A nanobody against a DUF3764 family protein, one mutation at a time

The problem at this site is a greasy surface with a polar seam. Aliphatic and aromatic side chains from helices, strands and a loop crowd together, and asparagines, a serine and a glutamine run among them. A good binder has to cover the grease with well-shaped side chains of its own while leaving the polar groups with partners. The target is a DUF3764 family protein from an Ignavibacteriota bacterium, and the binder is a nanobody, a single antibody domain that reaches its target through three loops. All structures here are computed, and every claimed effect on binding comes from a prediction model, not from an experiment at the bench.

Target sequence: MITIVFSHGVKDFTEWKKVYDANAEHRAKAGVNVTGLYQSVDDPNMVTIIGNVPSVEDFNNFNSDPELISEMQKAGVTGIPEVKILNKVE
Starting binder: DVQLQASGGGSVQAGGSLRLSCVASQNSFGLLTMGWYRQVPGSQRERVALIMFAYAEYAGSVEGRFTISRDNAKNSIYLQMNNLKPEDSAVYYCRAERNGAYWGQGTQVTVSS

This is the structural model for those sequences.
Amino acid sequence: MITIVFSHGVKDFTEWKKVYDANAEHRAKAGVNVTGLYQSVDDPNMVTIIGNVPSVEDFNNFNSDPELISEMQKAGVTGIPEVKILNKVE
Amino acid sequence: DVQLQASGGGSVQAGGSLRLSCVASQNSFGLLTMGWYRQVPGSQRERVALIMFAYAEYAGSVEGRFTISRDNAKNSIYLQMNNLKPEDSAVYYCRAERNGAYWGQGTQVTVSS
Repeated sequence: MITIVFSHGVKDFTEWKKVYDANAEHRAKAGVNVTGLYQSVDDPNMVTIIGNVPSVEDFNNFNSDPELISEMQKAGVTGIPEVKILNKVE
Repeated sequence: DVQLQASGGGSVQAGGSLRLSCVASQNSFGLLTMGWYRQVPGSQRERVALIMFAYAEYAGSVEGRFTISRDNAKNSIYLQMNNLKPEDSAVYYCRAERNGAYWGQGTQVTVSS
């Protein structure tokens, strides 16, 4: 079980959030457990997702799904995400 | 400790296409960012395309013509280069990032007018 911190920009948070919510079942089937969803204090369109996944391979497979990528691009995700892949210590 | 092998370069007429391949010696799922850079003699290497998972970013000069892709099962990334122009002529390098940069050996692309 590993922790992911995943950040990216979006064109419009409200529209992106609709797509994010619509993909909840897809995330669950992939073993992705979101523990928090955040906006930057200074930019509501800079989004950070914190969650857990079973492995790096599961995370990579989830983020490589062509259907998910198409949905996220339509939802207005901009640029390359910033990601941290972490082992929990305490 | 990551070894990268780039291939697929060659000579082509303007308007043509080439596909570059880059294989990593280790499991690419641990490599967060991979990409392609290019260099002409006397210049610094310039970024052409980056890929993280399946999200891609392109230099403005190649957007719409080049496509980067990744196949994690083969530990590989690819660069499909369409509608090539003479100014695309360069040595192309693949790059991987994990606690520092790893570079492949270059592969020459030459586009004739």

Residues are numbered straight along each chain. On the target, the greasy part includes F6, V56, F59, I69, M72, V77, I80, P81, V83 and I85; the polar part includes N60, N63, S64 and Q73. In the starting model, the binder's second loop does most of the work. Its M52 sits against I80, P81 and V83, F53 reaches F6, F59, N60 and N63, A54 touches I69, Y55 covers F6, V77 and P81, and E57 leans on I80. From the first loop, F29 contacts N60 and hydrogen-bonds to it through its backbone, while L32 meets I85. In each round, a variant is compared with the incumbent, the best design so far, and replaces it only if it is predicted to be better.

The first round combines F29N, A54W and Y55V. The triple mutant should bind the target less avidly than the incumbent, so the starting design stays. Before the change, F29 holds N60, A54 touches I69, and Y55 spans F6, V77 and P81. Afterward the model places none of the three new side chains reliably, so their contacts can't be read. One plausible factor is that valine is too small to cover what the tyrosine covered, but the three mutations can't be separated.

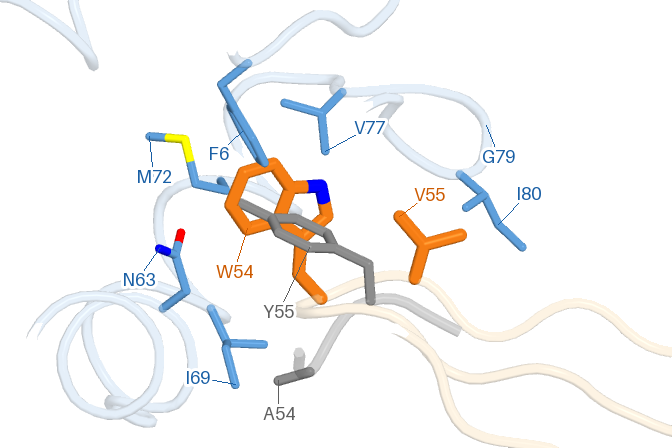
Close-up of A54W and Y55V, with the old side chains in gray, the new ones in orange, and target residues including F6, I69, M72 and V77 in blue. Each close-up shows one of several predicted models, with close polar atoms joined by dashes; the text follows the consensus of the predictions, so the two can differ.

The second round models F53W, A54S and Y55L together, and the set appears to leave predicted binding to the target about where it was. The incumbent is unchanged. W53 keeps F6 and N63, picks up S64, and gives up F59 and N60. S54 only grazes I69, while L55 moves to I69 and Q73. The whole pose shifts, and the binder's L31 now reaches V56, F59 and I85. The likely reading is that these new greasy contacts offset the lost ones.

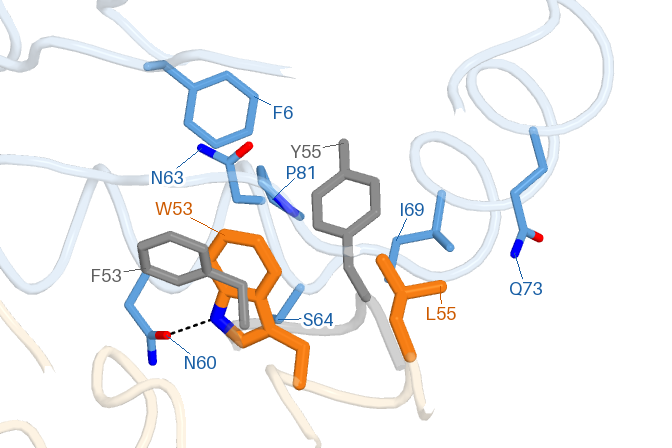
Close-up of F53W and Y55L, with target residues including F6, N63, S64, I69 and Q73.

In the third round, M52I, F53E and Y55F go in together, and the predicted interaction between binder and target weakens. The starting design remains the incumbent. M52, F53 and Y55 had covered a continuous greasy stretch from F6 to V83; none of their replacements gets a trustworthy position. F53E is the most drastic chemical change, since it offers a negative charge where F6 and F59 had an aromatic partner. That is a suspicion, because the round doesn't isolate it.

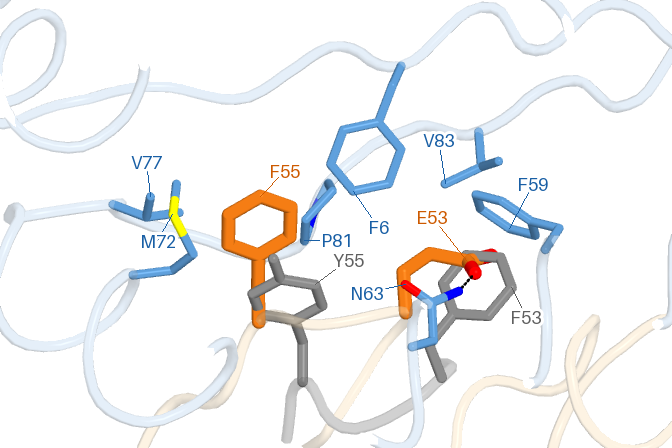
Close-up of F53E and Y55F, with target residues including F6, F59, V77 and P81.

The fourth round computes L32I, Y55W and A56S, with roughly unaltered predicted binding to the target. The incumbent stays. I32 trades I85 for V83, and S56 brushes I80 just as A56 did. W55 spreads over I69, M72, V77, G79, I80 and P81, losing F6, while A54 lets go of I69. The larger aromatic surface of tryptophan probably explains its wider reach, yet that reach brings no clear predicted gain in this combination.

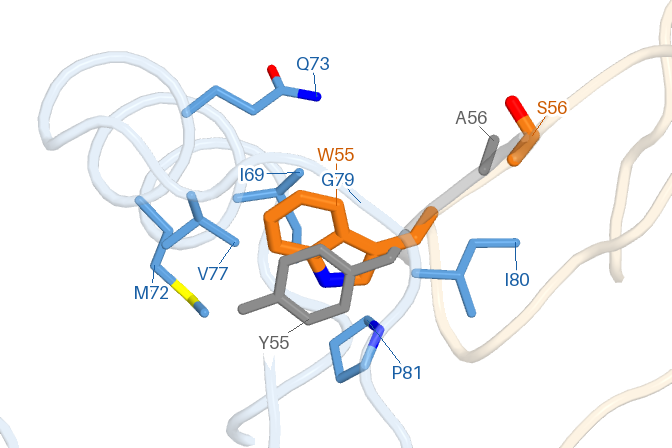
Close-up of Y55W and A56S, with target residues including I69, M72, V77, I80 and P81.

The fifth round is a single mutation, A54T, and the way I see it, it is close to a non-event for predicted binding. The starting design is still the incumbent. A54 touches I69; T54 can't be placed with confidence, so the contacts don't tell us why the result is neutral.

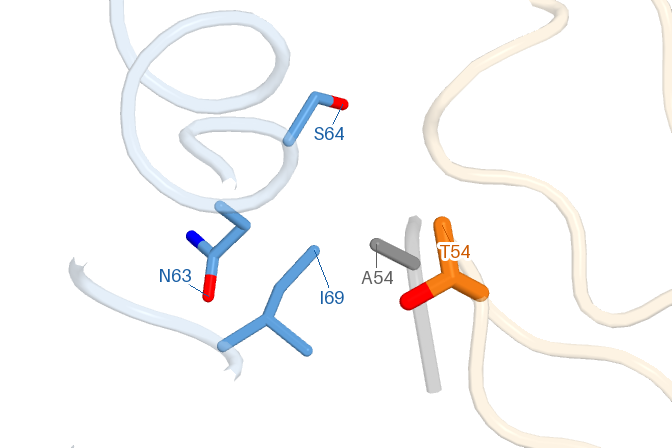
Close-up of A54T, with target residues N63, S64 and I69.

The sixth round is L50A, and its predicted affinity goes up, so L50A becomes the incumbent. The surprise is that residue 50, at the start of the second loop, only grazes I80 both before and after. The differences lie elsewhere: the pose shifts, L31 gains V56 and I85, and Y55 gains I69. A smaller side chain at 50 may give the neighboring loops room to settle closer to the target, though the contacts only suggest this.

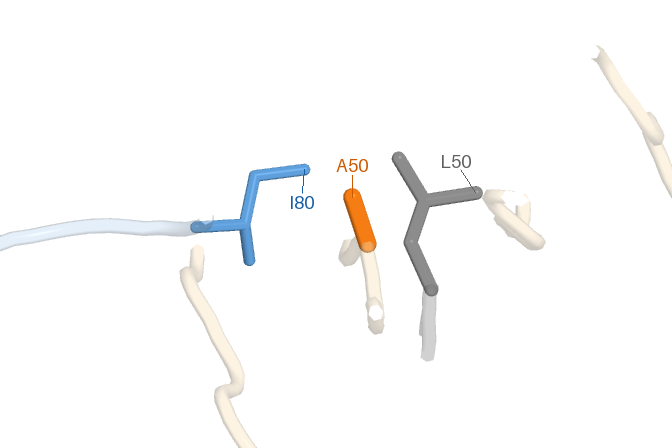
Close-up of L50A, with target residue I80.

The seventh round tries Y55W alone on the new incumbent. The mutant should bind the target less avidly, by the model's estimate, and L50A stays in place. In this background Y55 already covers I69, M72, Q73, V77, I80 and P81. W55 keeps all of these except I69. The bulkier ring system may fit less well against this particular pose, so extra size is no guarantee of extra contact.

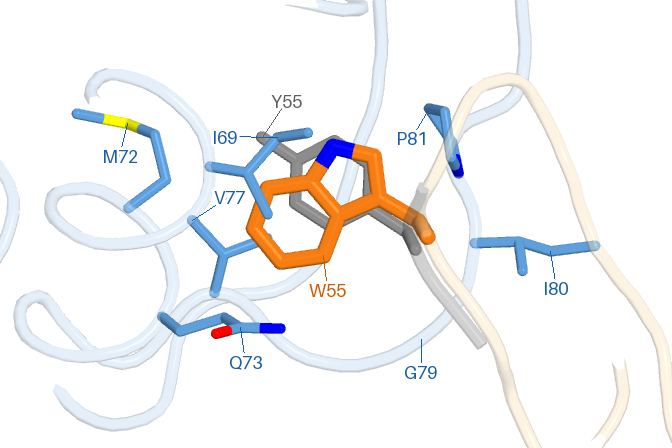
Close-up of Y55W, with target residues including I69, M72, V77, I80 and P81.

The eighth round models M52F, which appears to impair predicted binding to the target. The incumbent holds. M52 sits against P81 and V83, and F52 keeps both while adding F6 and I80. Around it, L31 gains F59 and E57 gains I80, but F53 swaps F6 for N60 and Y55 drops M72. The rigid phenyl ring may be taking space at F6 that F53 had used, making its own gain a neighbor's loss.

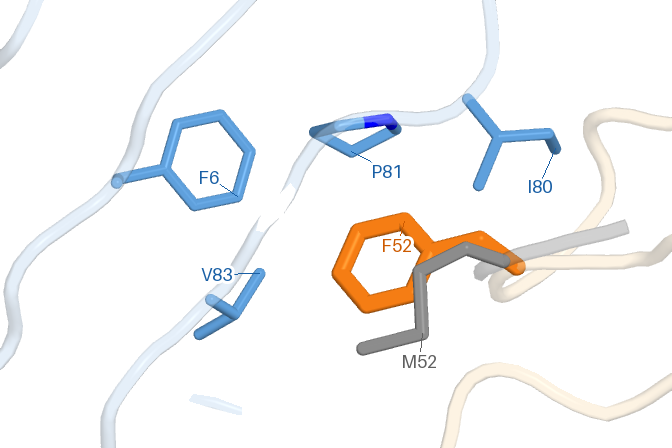
Close-up of M52F, with target residues F6, I80, P81 and V83.

Once G30E, I51W and F53L are introduced in the ninth round, the predicted interaction weakens badly. L50A remains the incumbent. G30 and I51 had only light contact, with N60 and I80 respectively, while F53 held F6, F59 and N63. No new side chain is placed reliably. Leucine lacks the aromatic surface of phenylalanine, which could contribute, but the damage can't be assigned to one mutation.

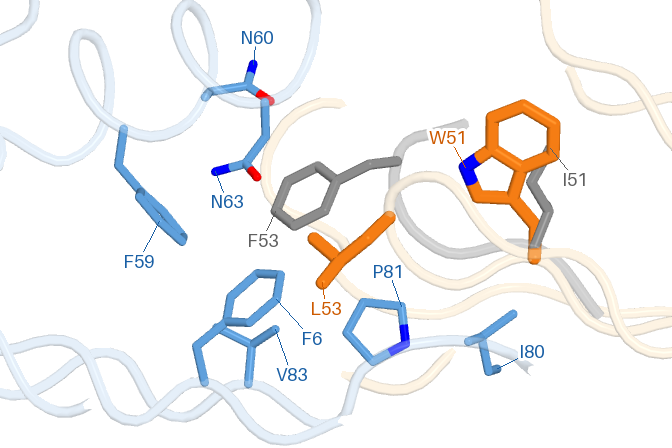
Close-up of I51W and F53L, laid onto the earlier design's pose, with target residues including F6, F59, N63 and I80.

The tenth round computes Y55K by itself: much weaker predicted binding to the target. The incumbent is untouched. Y55 lies across I69, M72, Q73, V77, I80 and P81, and K55 has no dependable position there. The probable reason is simple: a positive charge is poorly suited to mostly greasy surroundings, where it would have to give up water for little in return.

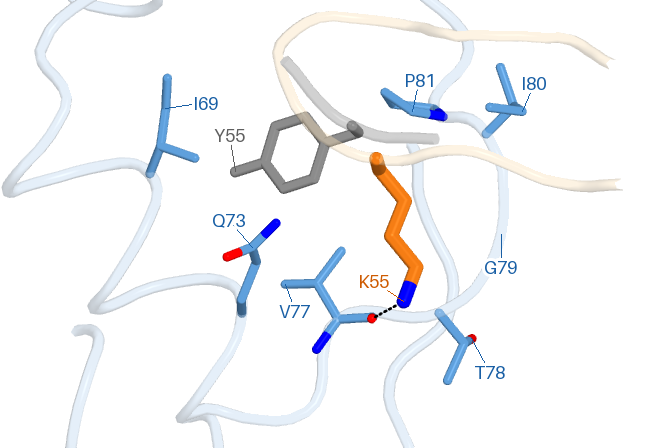
Close-up of Y55K, with target residues including I69, Q73, V77, I80 and P81.

The eleventh round is L31I, and I'd call it nearly a non-event for predicted binding. The incumbent stays. L31 contacts V56, N60 and I85; I31 keeps the two greasy partners and loses N60. Leucine and isoleucine are similar in size and greasiness, which fits the small effect.

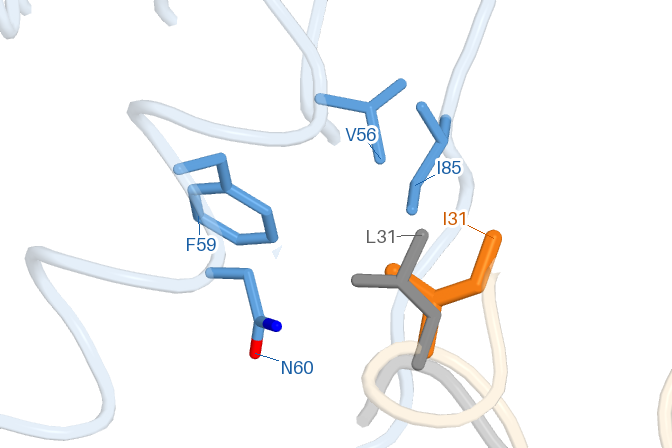
Close-up of L31I, with target residues V56, F59, N60 and I85.

The twelfth round is A54G, and the predicted affinity goes up again. The mutation is carried forward, so the incumbent now has L50A/A54G. A54 rests on I69, whereas G54 merely grazes N63, I69 and Q73. A real contact is lost while the prediction improves. Perhaps the missing methyl group relieves crowding in the middle of the loop; the contacts alone don't show it.

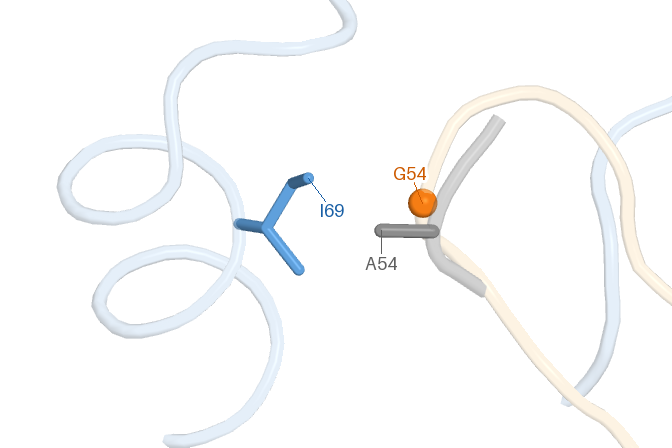
Close-up of A54G, with target residue I69.

The thirteenth round joins M52F, Y55W and E57D. The triple mutant should bind the target far less avidly than the incumbent, according to the model, and L50A/A54G stands. F52 again adds F6 and I80 to P81 and V83, and F53 again loses F6. W55 holds M72 and P81 and gains V77, but gives up I69, Q73 and I80. D57 moves from G79 to I80. Crowding between two large new rings is a possible cause, though the three mutations remain entangled.

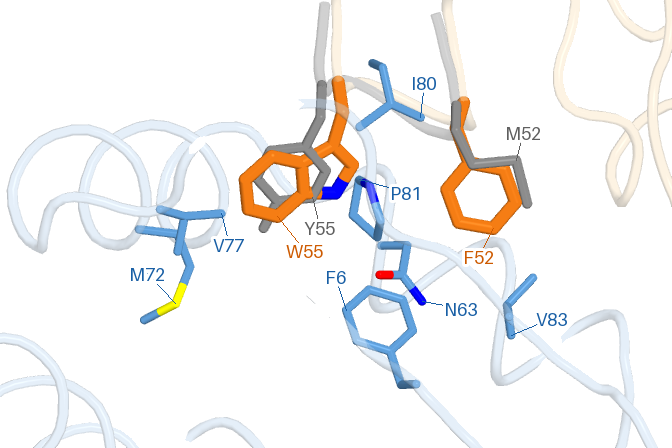
Close-up of M52F and Y55W, with target residues including F6, M72, V77, P81 and V83.

The fourteenth round models S28A, and it appears to impair predicted binding to the target. The incumbent is unchanged. Residue 28, in the first loop, has no steady contact with the target either as serine or as alanine, so the interface offers no explanation.

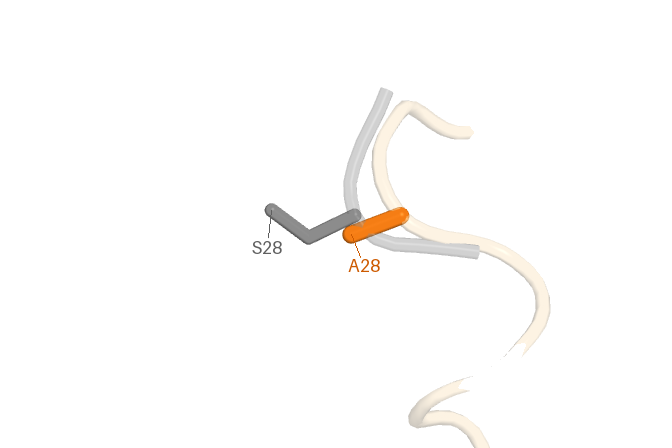
Close-up of S28A, with no target residue near enough to be drawn.

In the fifteenth round M52F returns alone, now on L50A/A54G, and the predicted interaction weakens severely. The incumbent holds. F52 makes the same gains at F6 and I80, E57 reaches I80, and the side chain of N99, in the third loop, hydrogen-bonds to the backbone of I85. Against that, F53 loses F6 and Y55 loses I80 and P81. As before, the bulky ring may be displacing its neighbors, and the added contacts don't make up for it in the prediction.

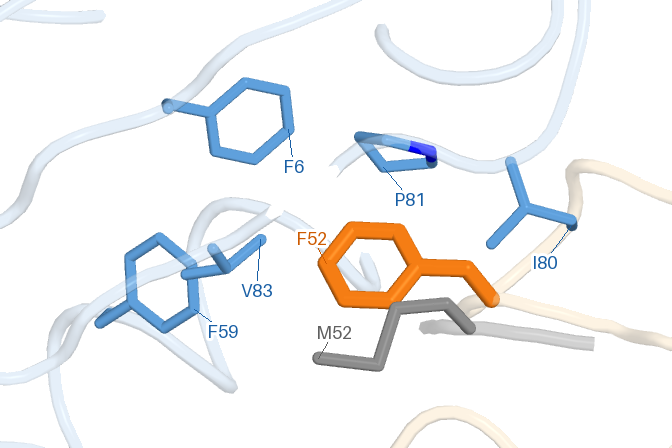
Close-up of M52F, with target residues F6, F59, I80, P81 and V83.

The sixteenth round computes S28N, F53M and Y55W together: tighter predicted binding to the target. All three are carried forward. N28 now meets V56 and N60, where S28 met nothing steadily. M53 keeps F6 and N63, drops F59, N60 and V83, and adds I69 and M72. W55 keeps every partner Y55 had, adds V77, T78 and G79, and its side chain hydrogen-bonds to the backbone of V77. G30 gains a backbone hydrogen bond to N60, L31 swaps V56 for N63, E57 gains I80, and M52 loses V83. Flexible methionine may leave room for the wide tryptophan, but no variant separates the three.

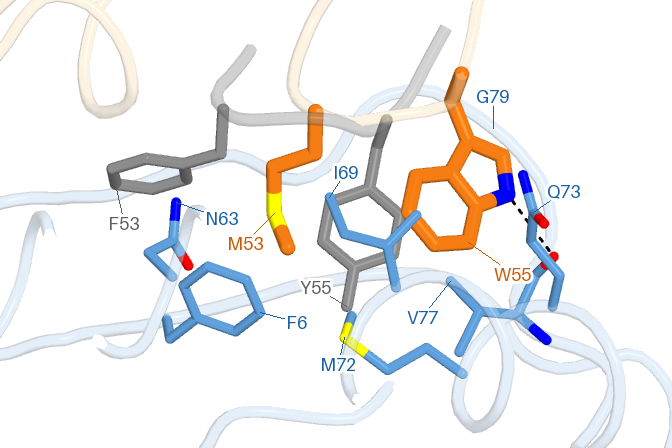
Close-up of F53M and Y55W, with target residues including F6, N63, I69, M72 and V77.

That last incumbent is the overall best: S28N/L50A/F53M/A54G/Y55W, predicted to bind far better than the starting design, with moderate confidence in its modeled interface.

Final binder: DVQLQASGGGSVQAGGSLRLSCVASQNNFGLLTMGWYRQVPGSQRERVAAIMMGWAEYAGSVEGRFTISRDNAKNSIYLQMNNLKPEDSAVYYCRAERNGAYWGQGTQVTVSS

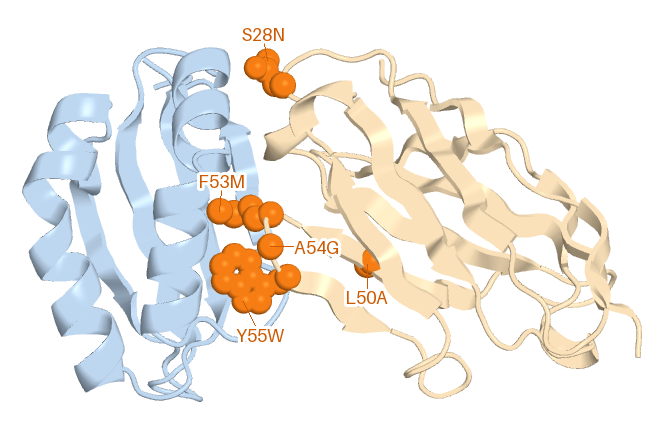
The whole final complex, with the target in pale blue, the binder in pale orange, and the side chains that differ from the start as orange spheres.

What does this target want from a binder? The predictions favor a broad aromatic residue at 55, set against I69, M72, V77, I80 and P81. Lysine there is strongly disfavored. Tryptophan depends on its company: it loses alone on L50A, yet belongs to the winning final combination. At 53 they favor a large, greasy side chain that reaches F6 and N63; methionine succeeds only as part of a set, and the glutamate and leucine variants both sit in losing sets. At 52, keep methionine against I80 and P81, since phenylalanine loses each time it is tried, twice on its own.

Position 54 favors glycine. Its backbone hydrogen-bonds to Q73 in the final model, while serine and threonine show no clear gain and tryptophan appears only in a losing set. Alanine at 50 helps despite its faint contact. In the first loop, a greasy leucine at 31 covers F59 and I85, and isoleucine does about as well. Asparagine at 28 can address V56 and N60, though its benefit is not isolated; alanine there is disfavored. Glycine at 30 offers its backbone to N60 and N63. In the third loop, R98 and N99 meet I85 but were never varied, so their worth is open.

Above all, avoid charge in the greasy center, and avoid bulk that pushes neighbors off their partners. A longer list of contacts is not, by itself, a better predicted binder.